Client: The target is an NlpC/P60 domain-containing protein from the Terrabacteria group, with this sequence: MDYLKYFQNQKYELGKYDCWTFIQDVYKTERNITLPDVPVFNETNEGYLKSNIRHVQQSKPVRGSLVFVRTKEYNHVGYAISESEYMHKTSKTGVVISRIPKNAEFFEILS

The starting nanobody is: DVQLVESGGGLVQPGGSLRLSCAASESTLGNDNIAWYRQGPGEQRELVAVIFIIGLTFYADSVKGRFTISRDNAKNMVYLLMSNLRPEDTAVYYCNRLNQGPWGQGTQVTVSS

The two are predicted to dock like this:
Amino acid sequence: MDYLKYFQNQKYELGKYDCWTFIQDVYKTERNITLPDVPVFNETNEGYLKSNIRHVQQSKPVRGSLVFVRTKEYNHVGYAISESEYMHKTSKTGVVISRIPKNAEFFEILS
Amino acid sequence: DVQLVESGGGLVQPGGSLRLSCAASESTLGNDNIAWYRQGPGEQRELVAVIFIIGLTFYADSVKGRFTISRDNAKNMVYLLMSNLRPEDTAVYYCNRLNQGPWGQGTQVTVSS
Repeated sequence: MDYLKYFQNQKYELGKYDCWTFIQDVYKTERNITLPDVPVFNETNEGYLKSNIRHVQQSKPVRGSLVFVRTKEYNHVGYAISESEYMHKTSKTGVVISRIPKNAEFFEILS
Repeated sequence: DVQLVESGGGLVQPGGSLRLSCAASESTLGNDNIAWYRQGPGEQRELVAVIFIIGLTFYADSVKGRFTISRDNAKNMVYLLMSNLRPEDTAVYYCNRLNQGPWGQGTQVTVSS
């Protein structure tokens, strides 16, 4: 799997080029899975995932797991590349790899 | 902040080696994700290698096994060691904080017999 293509020239614009649209791109590119658009990602996103995306919740991530992070101010998603690191897009950094936060939840996405 | 300064380029024969250096005068590179890019004649600038804060490194397929990006925090430097150089590696090489500007002047690498 070639990750380098994801690290180039990254705009961030909520609803067009954000953390979720990046995840849509990764799943389409690497898994040929089309994830649905999310009108507003910062609302009840866990309920949206359960209602609109076939998935299995996991206690630990594996490569390919959806990583979901809920904070007081926002909800965030990324793509696990290992049990401890994930690839994600933020408005501050563009696409980067970081340690998975301790409060993250994990999902296997089903086709 | 301040653009990074590239050095270490030059003229080298095919199969040769060079080590490029990336320096910052006013900031700590160890707190940044640092990337090397290159731009060949008539080509767009392309990402060649990246080193993340967490220490992971990634490379373009065209340079895997020949190039190594590394970081020396004591010297506040990032390096690109280029080995087994080929004519197609000829380019101006730039370092930058990943996905950020501004760009430095770069350092020319020319691989020619």

Consultant: Every structure and binding outcome here comes from computer prediction, not measurement.

Client: Numbering each chain sequentially, what do the nanobody substitutions I54N, L98R and N99K do? I54 in CDR2 rests against target I97 and R99. In CDR3, L98 touches target F7, while N99 hydrogen-bonds to F7's backbone and touches Q10.

Consultant: The design comes out far behind the starting baseline in the prediction, with no reliable binding position. Trading two hydrophobic side chains for polar or charged ones may cost nonpolar contact.

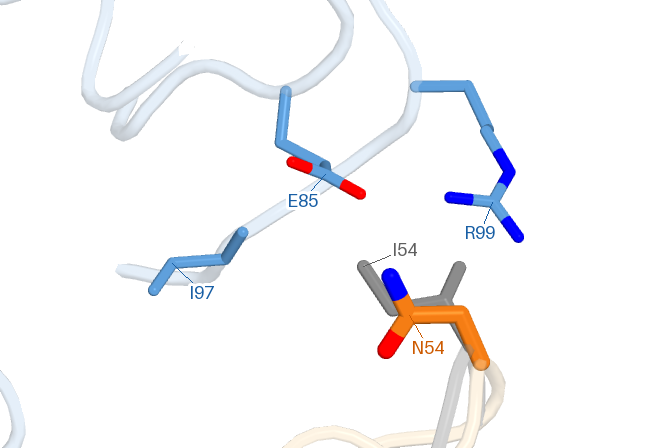
I54N overlaid on the baseline pose near target E85, I97 and R99, with the old side chain gray, the new one orange and target residues blue. Here and below, any dashes link polar atoms that lie close in one sampled model; the text goes by what most predictions agree on, which may be fewer bonds.

Client: What about L56F with L98D? L56 in CDR2 touches target E85, and L98 lies against F7.

Consultant: This pair is predicted to bind much more weakly, and its placement is uncertain. Aspartate may pay for losing water beside F7's ring, though L56F could contribute too.

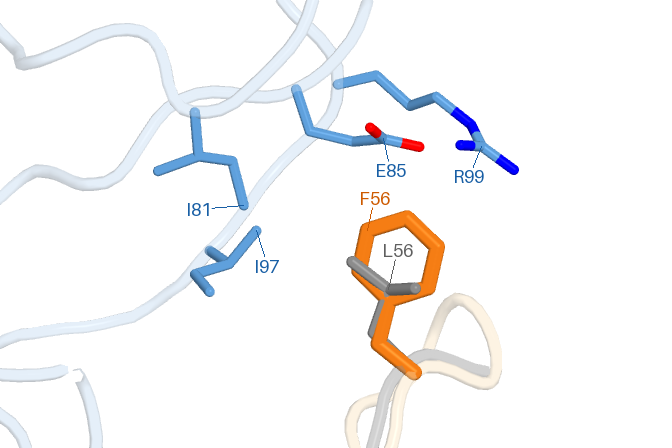
L56F overlaid on the baseline pose, with target I81, E85, I97 and R99.

Client: And L56R, F58N and N99V? L56 meets target E85, F58 in CDR2 contacts Y3, F7 and I97, and N99 bonds to F7's backbone.

Consultant: The prediction puts it far behind, without a dependable pose. Arginine could in principle pair with E85, but the design also gives up an aromatic ring and a hydrogen-bonding side chain.

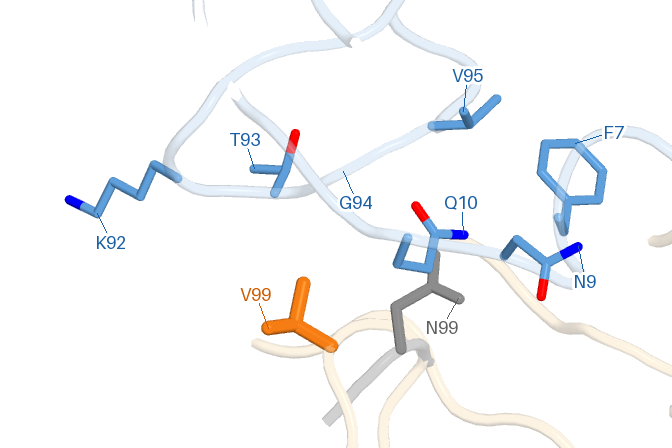
N99V with target F7, N9, Q10 and K92 through V95.

Client: Suppose only CDR3 changes, through L98Q and N99S, where both original residues contact target F7?

Consultant: Predicted binding is much weaker, with no clear docking arrangement. Glutamine is less hydrophobic than leucine, and serine may be too short for asparagine's hydrogen bond.

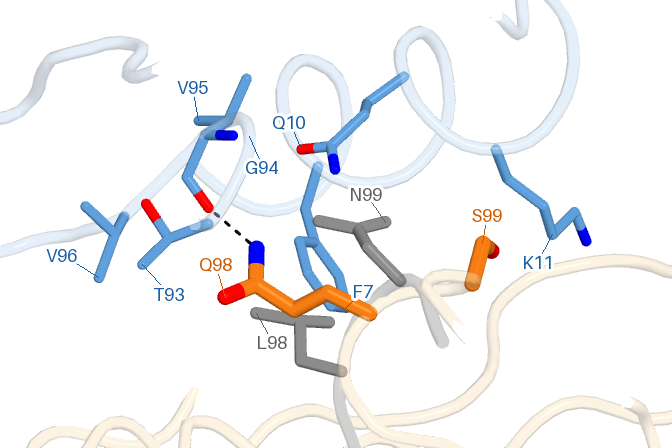
N99S and L98Q with target F7, Q10, K11 and T93 through V96.

Client: How about F52Y, I54T and L98M? F52 in CDR2 sits against target F7, V96 and I97, I54 against I97 and R99, and L98 against F7.

Consultant: Modest as these changes look, the design comes out far behind and is not reliably placed. Tyrosine's hydroxyl may be unwelcome on F52's hydrophobic patch.

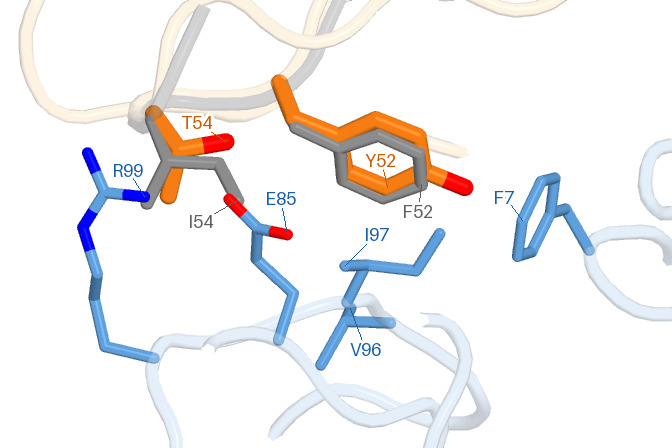
F52Y and I54T overlaid on the baseline pose, with target F7, E85, V96, I97 and R99.

Client: What happens with I54T, L56Y and F58G? These positions touch target I97 and R99, then E85, then Y3, F7 and I97, respectively.

Consultant: The design comes out ahead in the prediction and becomes the baseline, keeping all three. T54 hydrogen-bonds to target E85 and lies against S98 and R99. Y56 reaches Y3, I81 and I97, while G58 only grazes L4. Nanobody V50 gains contact with L4, and N99 loses its bond to F7.

Y56 may fill space vacated by F58, since it takes over Y3 and I97. I54T also featured in the previous design, so its value may depend on the accompanying substitutions.

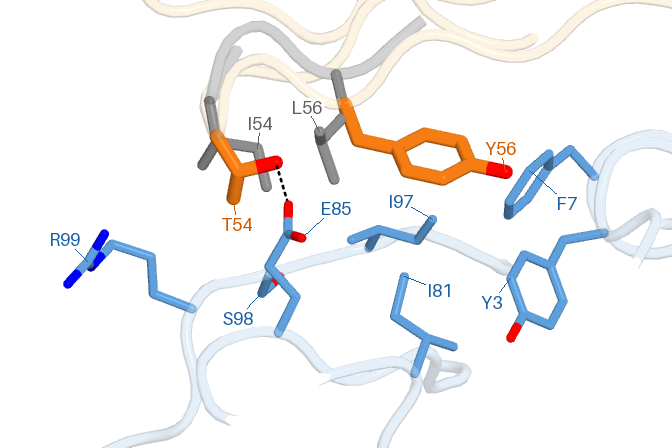
I54T and L56Y with target Y3, F7, I81, E85, I97, S98 and R99.

Client: From there, what about G58A, N99P and Q100I? The old residues only brush the target: G58 at L4, N99 at Q10, and Q100 in CDR3 at K92 and T93.

Consultant: It is predicted to bind much more weakly. A58 gains contact with target D2 and L4, P99 skims K92 and T93, and I100 makes no lasting contact. These contacts do not explain so large a drop, though proline might distort CDR3.

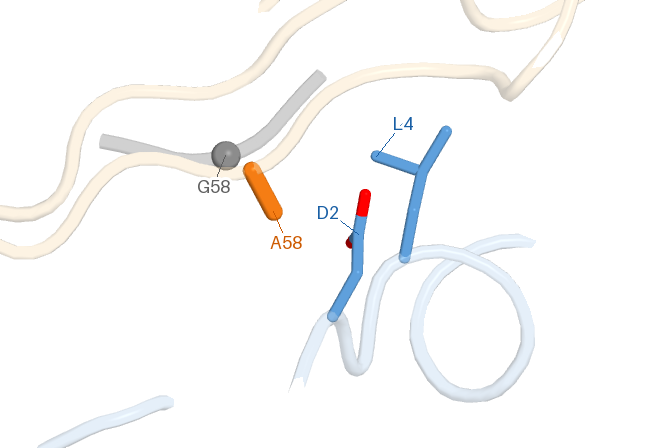
G58A with target D2 and L4.

Client: And F52M, T54K and N99L? F52 covers target F7, V96 and I97, T54 bonds to E85, and N99 hardly reaches Q10.

Consultant: This one lands far behind in the prediction, with no settled pose. Methionine lacks F52's flat ring, and lysine, although complementary to E85, would also approach the target's positive R99.

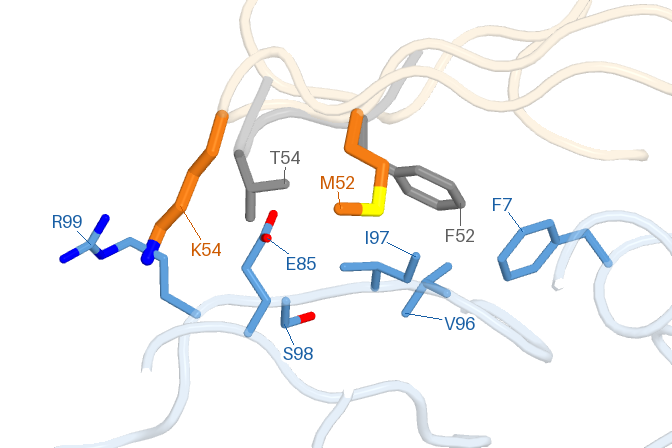
F52M and T54K overlaid on the baseline pose, with target F7, E85 and V96 through R99.

Client: What of Y56R, L98I and Q100R? Y56 rests on target Y3, I81 and I97. L98 now only grazes F7, Q10, V95 and V96, as Q100 does K92 and T93.

Consultant: Binding is predicted to be much weaker, and the orientation is unresolved. One arginine brings charge to a largely nonpolar patch, and the other might repel target K92.

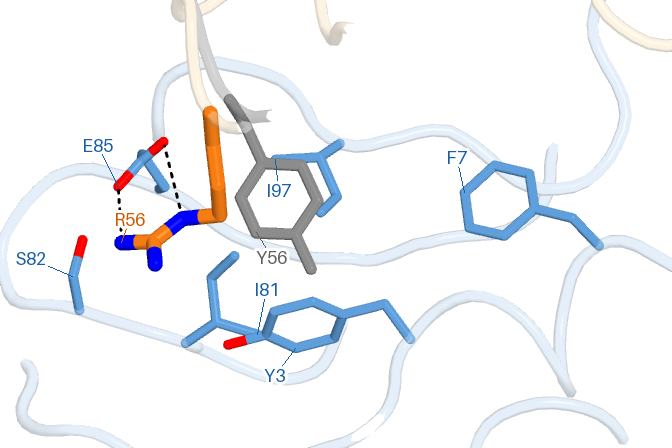
Y56R with target Y3, F7, I81, S82, E85 and I97.

Client: What if it is Y56L with L98I, changing the same contacts at target Y3, I81 and I97 and around F7?

Consultant: That also comes out far behind, with no trustworthy placement. Leucine served at 56 while F58 was present, but beside glycine it may leave Y3 and I97 poorly covered. L98I's share is unknown.

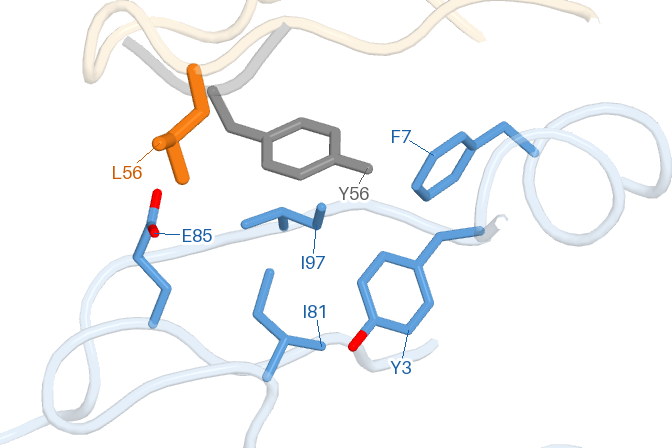
Y56L overlaid on the baseline pose, with target Y3, F7, I81, E85 and I97.

Client: How do T54P, Y56M and N99Y fare? T54 bonds to target E85, Y56 contacts Y3, I81 and I97, and N99 brushes Q10.

Consultant: The design is predicted to bind far more weakly and has no convincing pose. Proline cannot donate threonine's hydrogen bond, and methionine removes the ring at 56, either of which could matter.

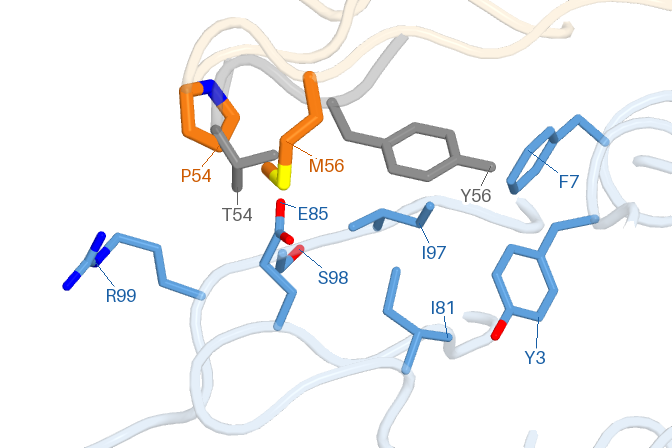
Y56M and T54P overlaid on the baseline pose, with target Y3, F7, I81, E85 and I97 through R99.

Client: And F52W with N99H, enlarging the ring against target F7, V96 and I97 and altering the light touch on Q10?

Consultant: The prediction leaves it far behind, its position on the target unclear. Tryptophan may be too bulky for the space phenylalanine occupies, though histidine's effect cannot be separated.

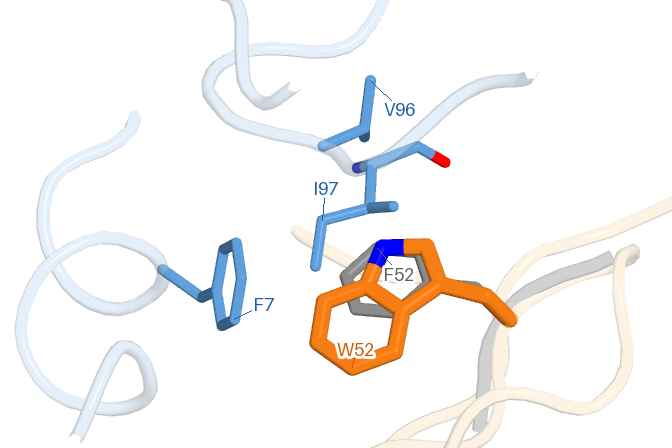
F52W overlaid on the baseline pose, with target F7, V96 and I97.

Client: What about N33V and Y56D? N33 in CDR1 just reaches target V96, and Y56 lies on Y3, I81 and I97.

Consultant: Expected binding is much weaker, with no credible arrangement of the complex. Aspartate probably covers that patch poorly, and it brings negative charge near target E85.

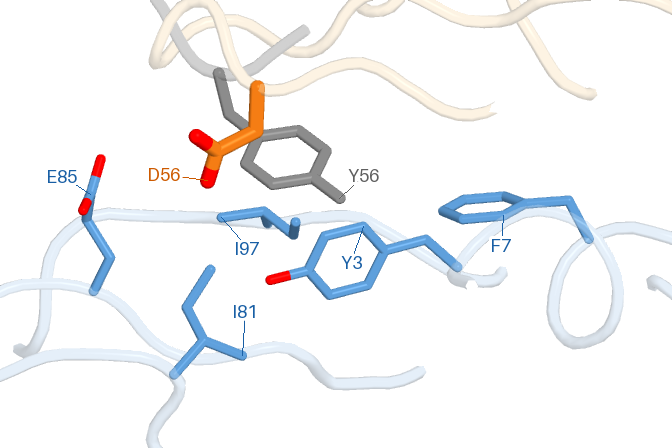
Y56D with target Y3, F7, I81, E85 and I97.

Client: And Y59W with L98F? Y59 in CDR2 skims target D2 and L4, while L98 skims F7, Q10, V95 and V96.

Consultant: It comes out behind in the prediction, though less severely. F98 settles against target F7 and V96, Y56 gains F7, and W59 only brushes L4. The contacts leave the decline unexplained: added hydrophobic contact does not guarantee a better design.

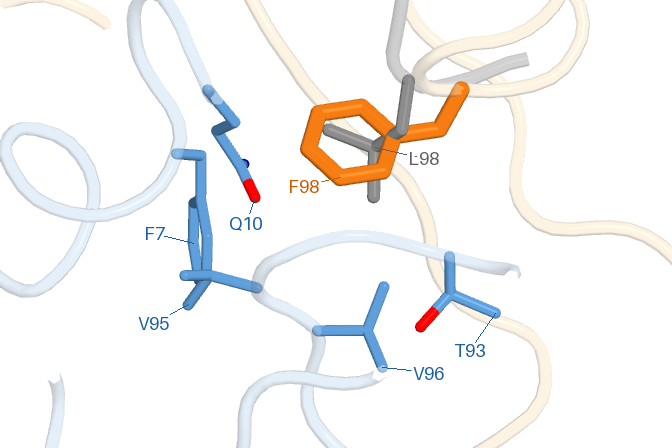
L98F with target F7, Q10, T93, V95 and V96.

Client: What do F52L, Y56F and Y59R do? F52 contacts target F7, V96 and I97, Y56 contacts Y3, I81 and I97, and Y59 grazes D2 and L4.

Consultant: They are predicted to weaken binding greatly, leaving the pose in doubt. Leucine may cover F52's patch less well, and any help from arginine near D2 is evidently not enough.

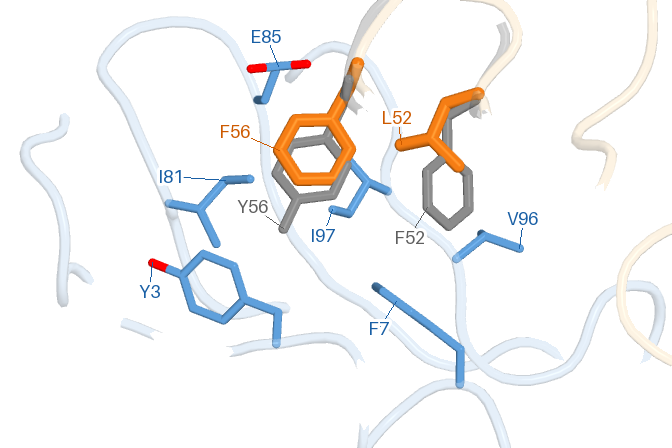
Y56F and F52L overlaid on the baseline pose, with target Y3, F7, I81, E85, V96 and I97.

Client: How about V50Y, F52Y and G58Y? V50 in CDR2 meets target L4 and F7, F52 meets F7, V96 and I97, and G58 scarcely touches L4.

Consultant: The design falls far behind in the prediction and cannot be placed reliably. Three new tyrosines alongside Y56 may overcrowd the surface around target F7.

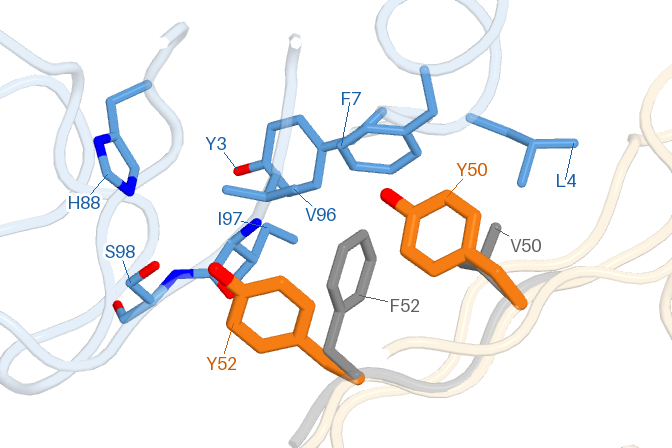
F52Y and V50Y overlaid on the baseline pose, with target Y3, L4, F7, H88 and V96 through S98.

Client: And Y56H with Y59L, replacing the ring on target Y3, I81 and I97 and the one grazing D2 and L4?

Consultant: Much weaker binding is predicted, without a well-defined pose. Histidine is smaller and more polar than tyrosine, so it may cover the patch less well, but Y59L could also matter.

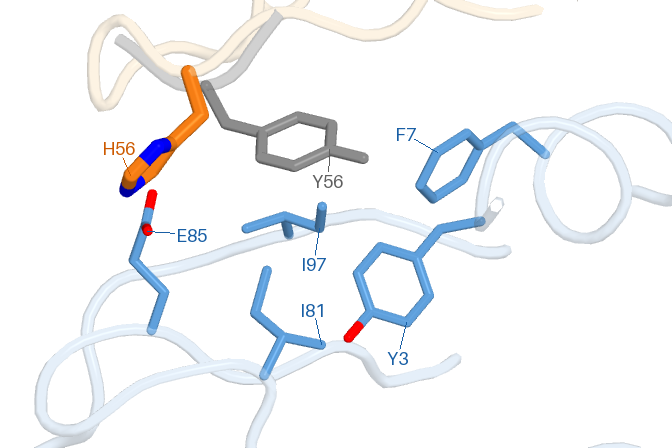
Y56H overlaid on the baseline pose, with target Y3, F7, I81, E85 and I97.

Client: What about G58H and N99Q, where the old residues only brush target L4 and Q10, respectively?

Consultant: This design is predicted to bind more tightly, and both substitutions enter the baseline. H58 contacts target D2, Y3, L4, F7 and I97 and hydrogen-bonds to Y3's backbone. Q99 rests against Q10.

The pose shifts. Nanobody N33 and T54 gain hydrogen bonds to the backbones of target T93 and I97, respectively, and Y56 meets E85. Framework L47 loses F7 and Q8, and V50 loses L4. Histidine plausibly helps by combining a compact ring with a backbone hydrogen bond, but neither substitution appears alone.

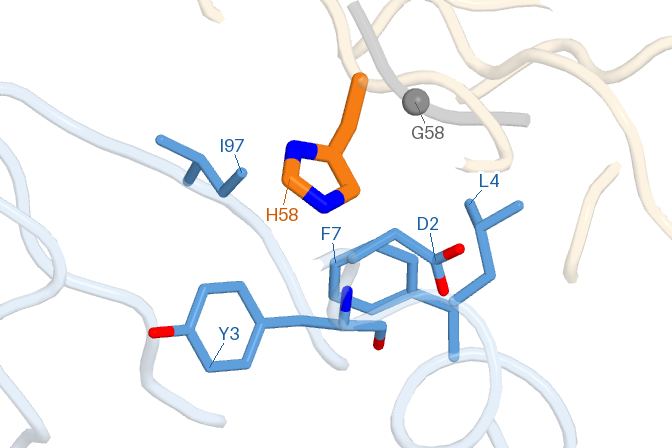
G58H with target D2, Y3, L4, F7 and I97.

Client: Which design is best overall?

Consultant: That one, carrying I54T, L56Y, F58H and N99Q relative to the start. It comes out far ahead of the starting nanobody in the prediction, with moderate confidence in its interface. Its sequence is: DVQLVESGGGLVQPGGSLRLSCAASESTLGNDNIAWYRQGPGEQRELVAVIFITGYTHYADSVKGRFTISRDNAKNMVYLLMSNLRPEDTAVYYCNRLQQGPWGQGTQVTVSS

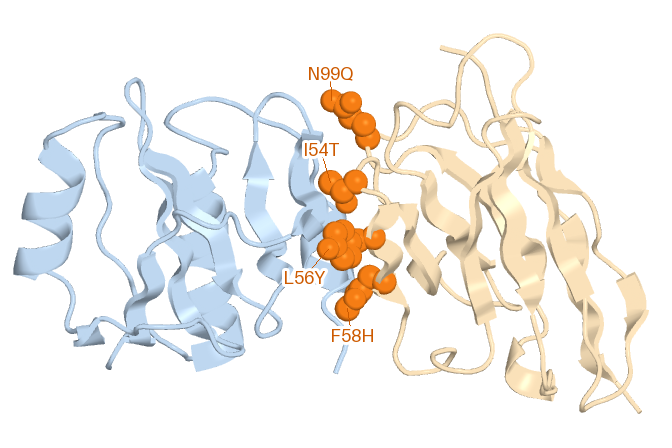
The whole final complex, with the target pale blue, the nanobody pale orange and side chains differing from the start as orange spheres.

Client: So what does this target want from a binder?

Consultant: The predictions favor covering the target's helical L4 and F7 and its strand residues V96 and I97, mainly with CDR2. They favor phenylalanine at nanobody position 52 on that hydrophobic surface, a small hydrogen-bonding threonine at 54, tyrosine at 56 against E85 and I97 through R99, and histidine at 58 reaching Y3's backbone.

Around that core, they favor leucine at 98 against target F7 and glutamine at 99 beside Q10. Nanobody N33 bonds to T93's backbone, and framework D61 and K64 bond to the backbone at the target's N-terminus, although D61 remains near the like-charged D2.

The predictions argue against replacing F52, Y56 or L98, adding charge to the nonpolar patch, or crowding it with several large rings. Because every design combines substitutions, these preferences are inferences, best supported as a set.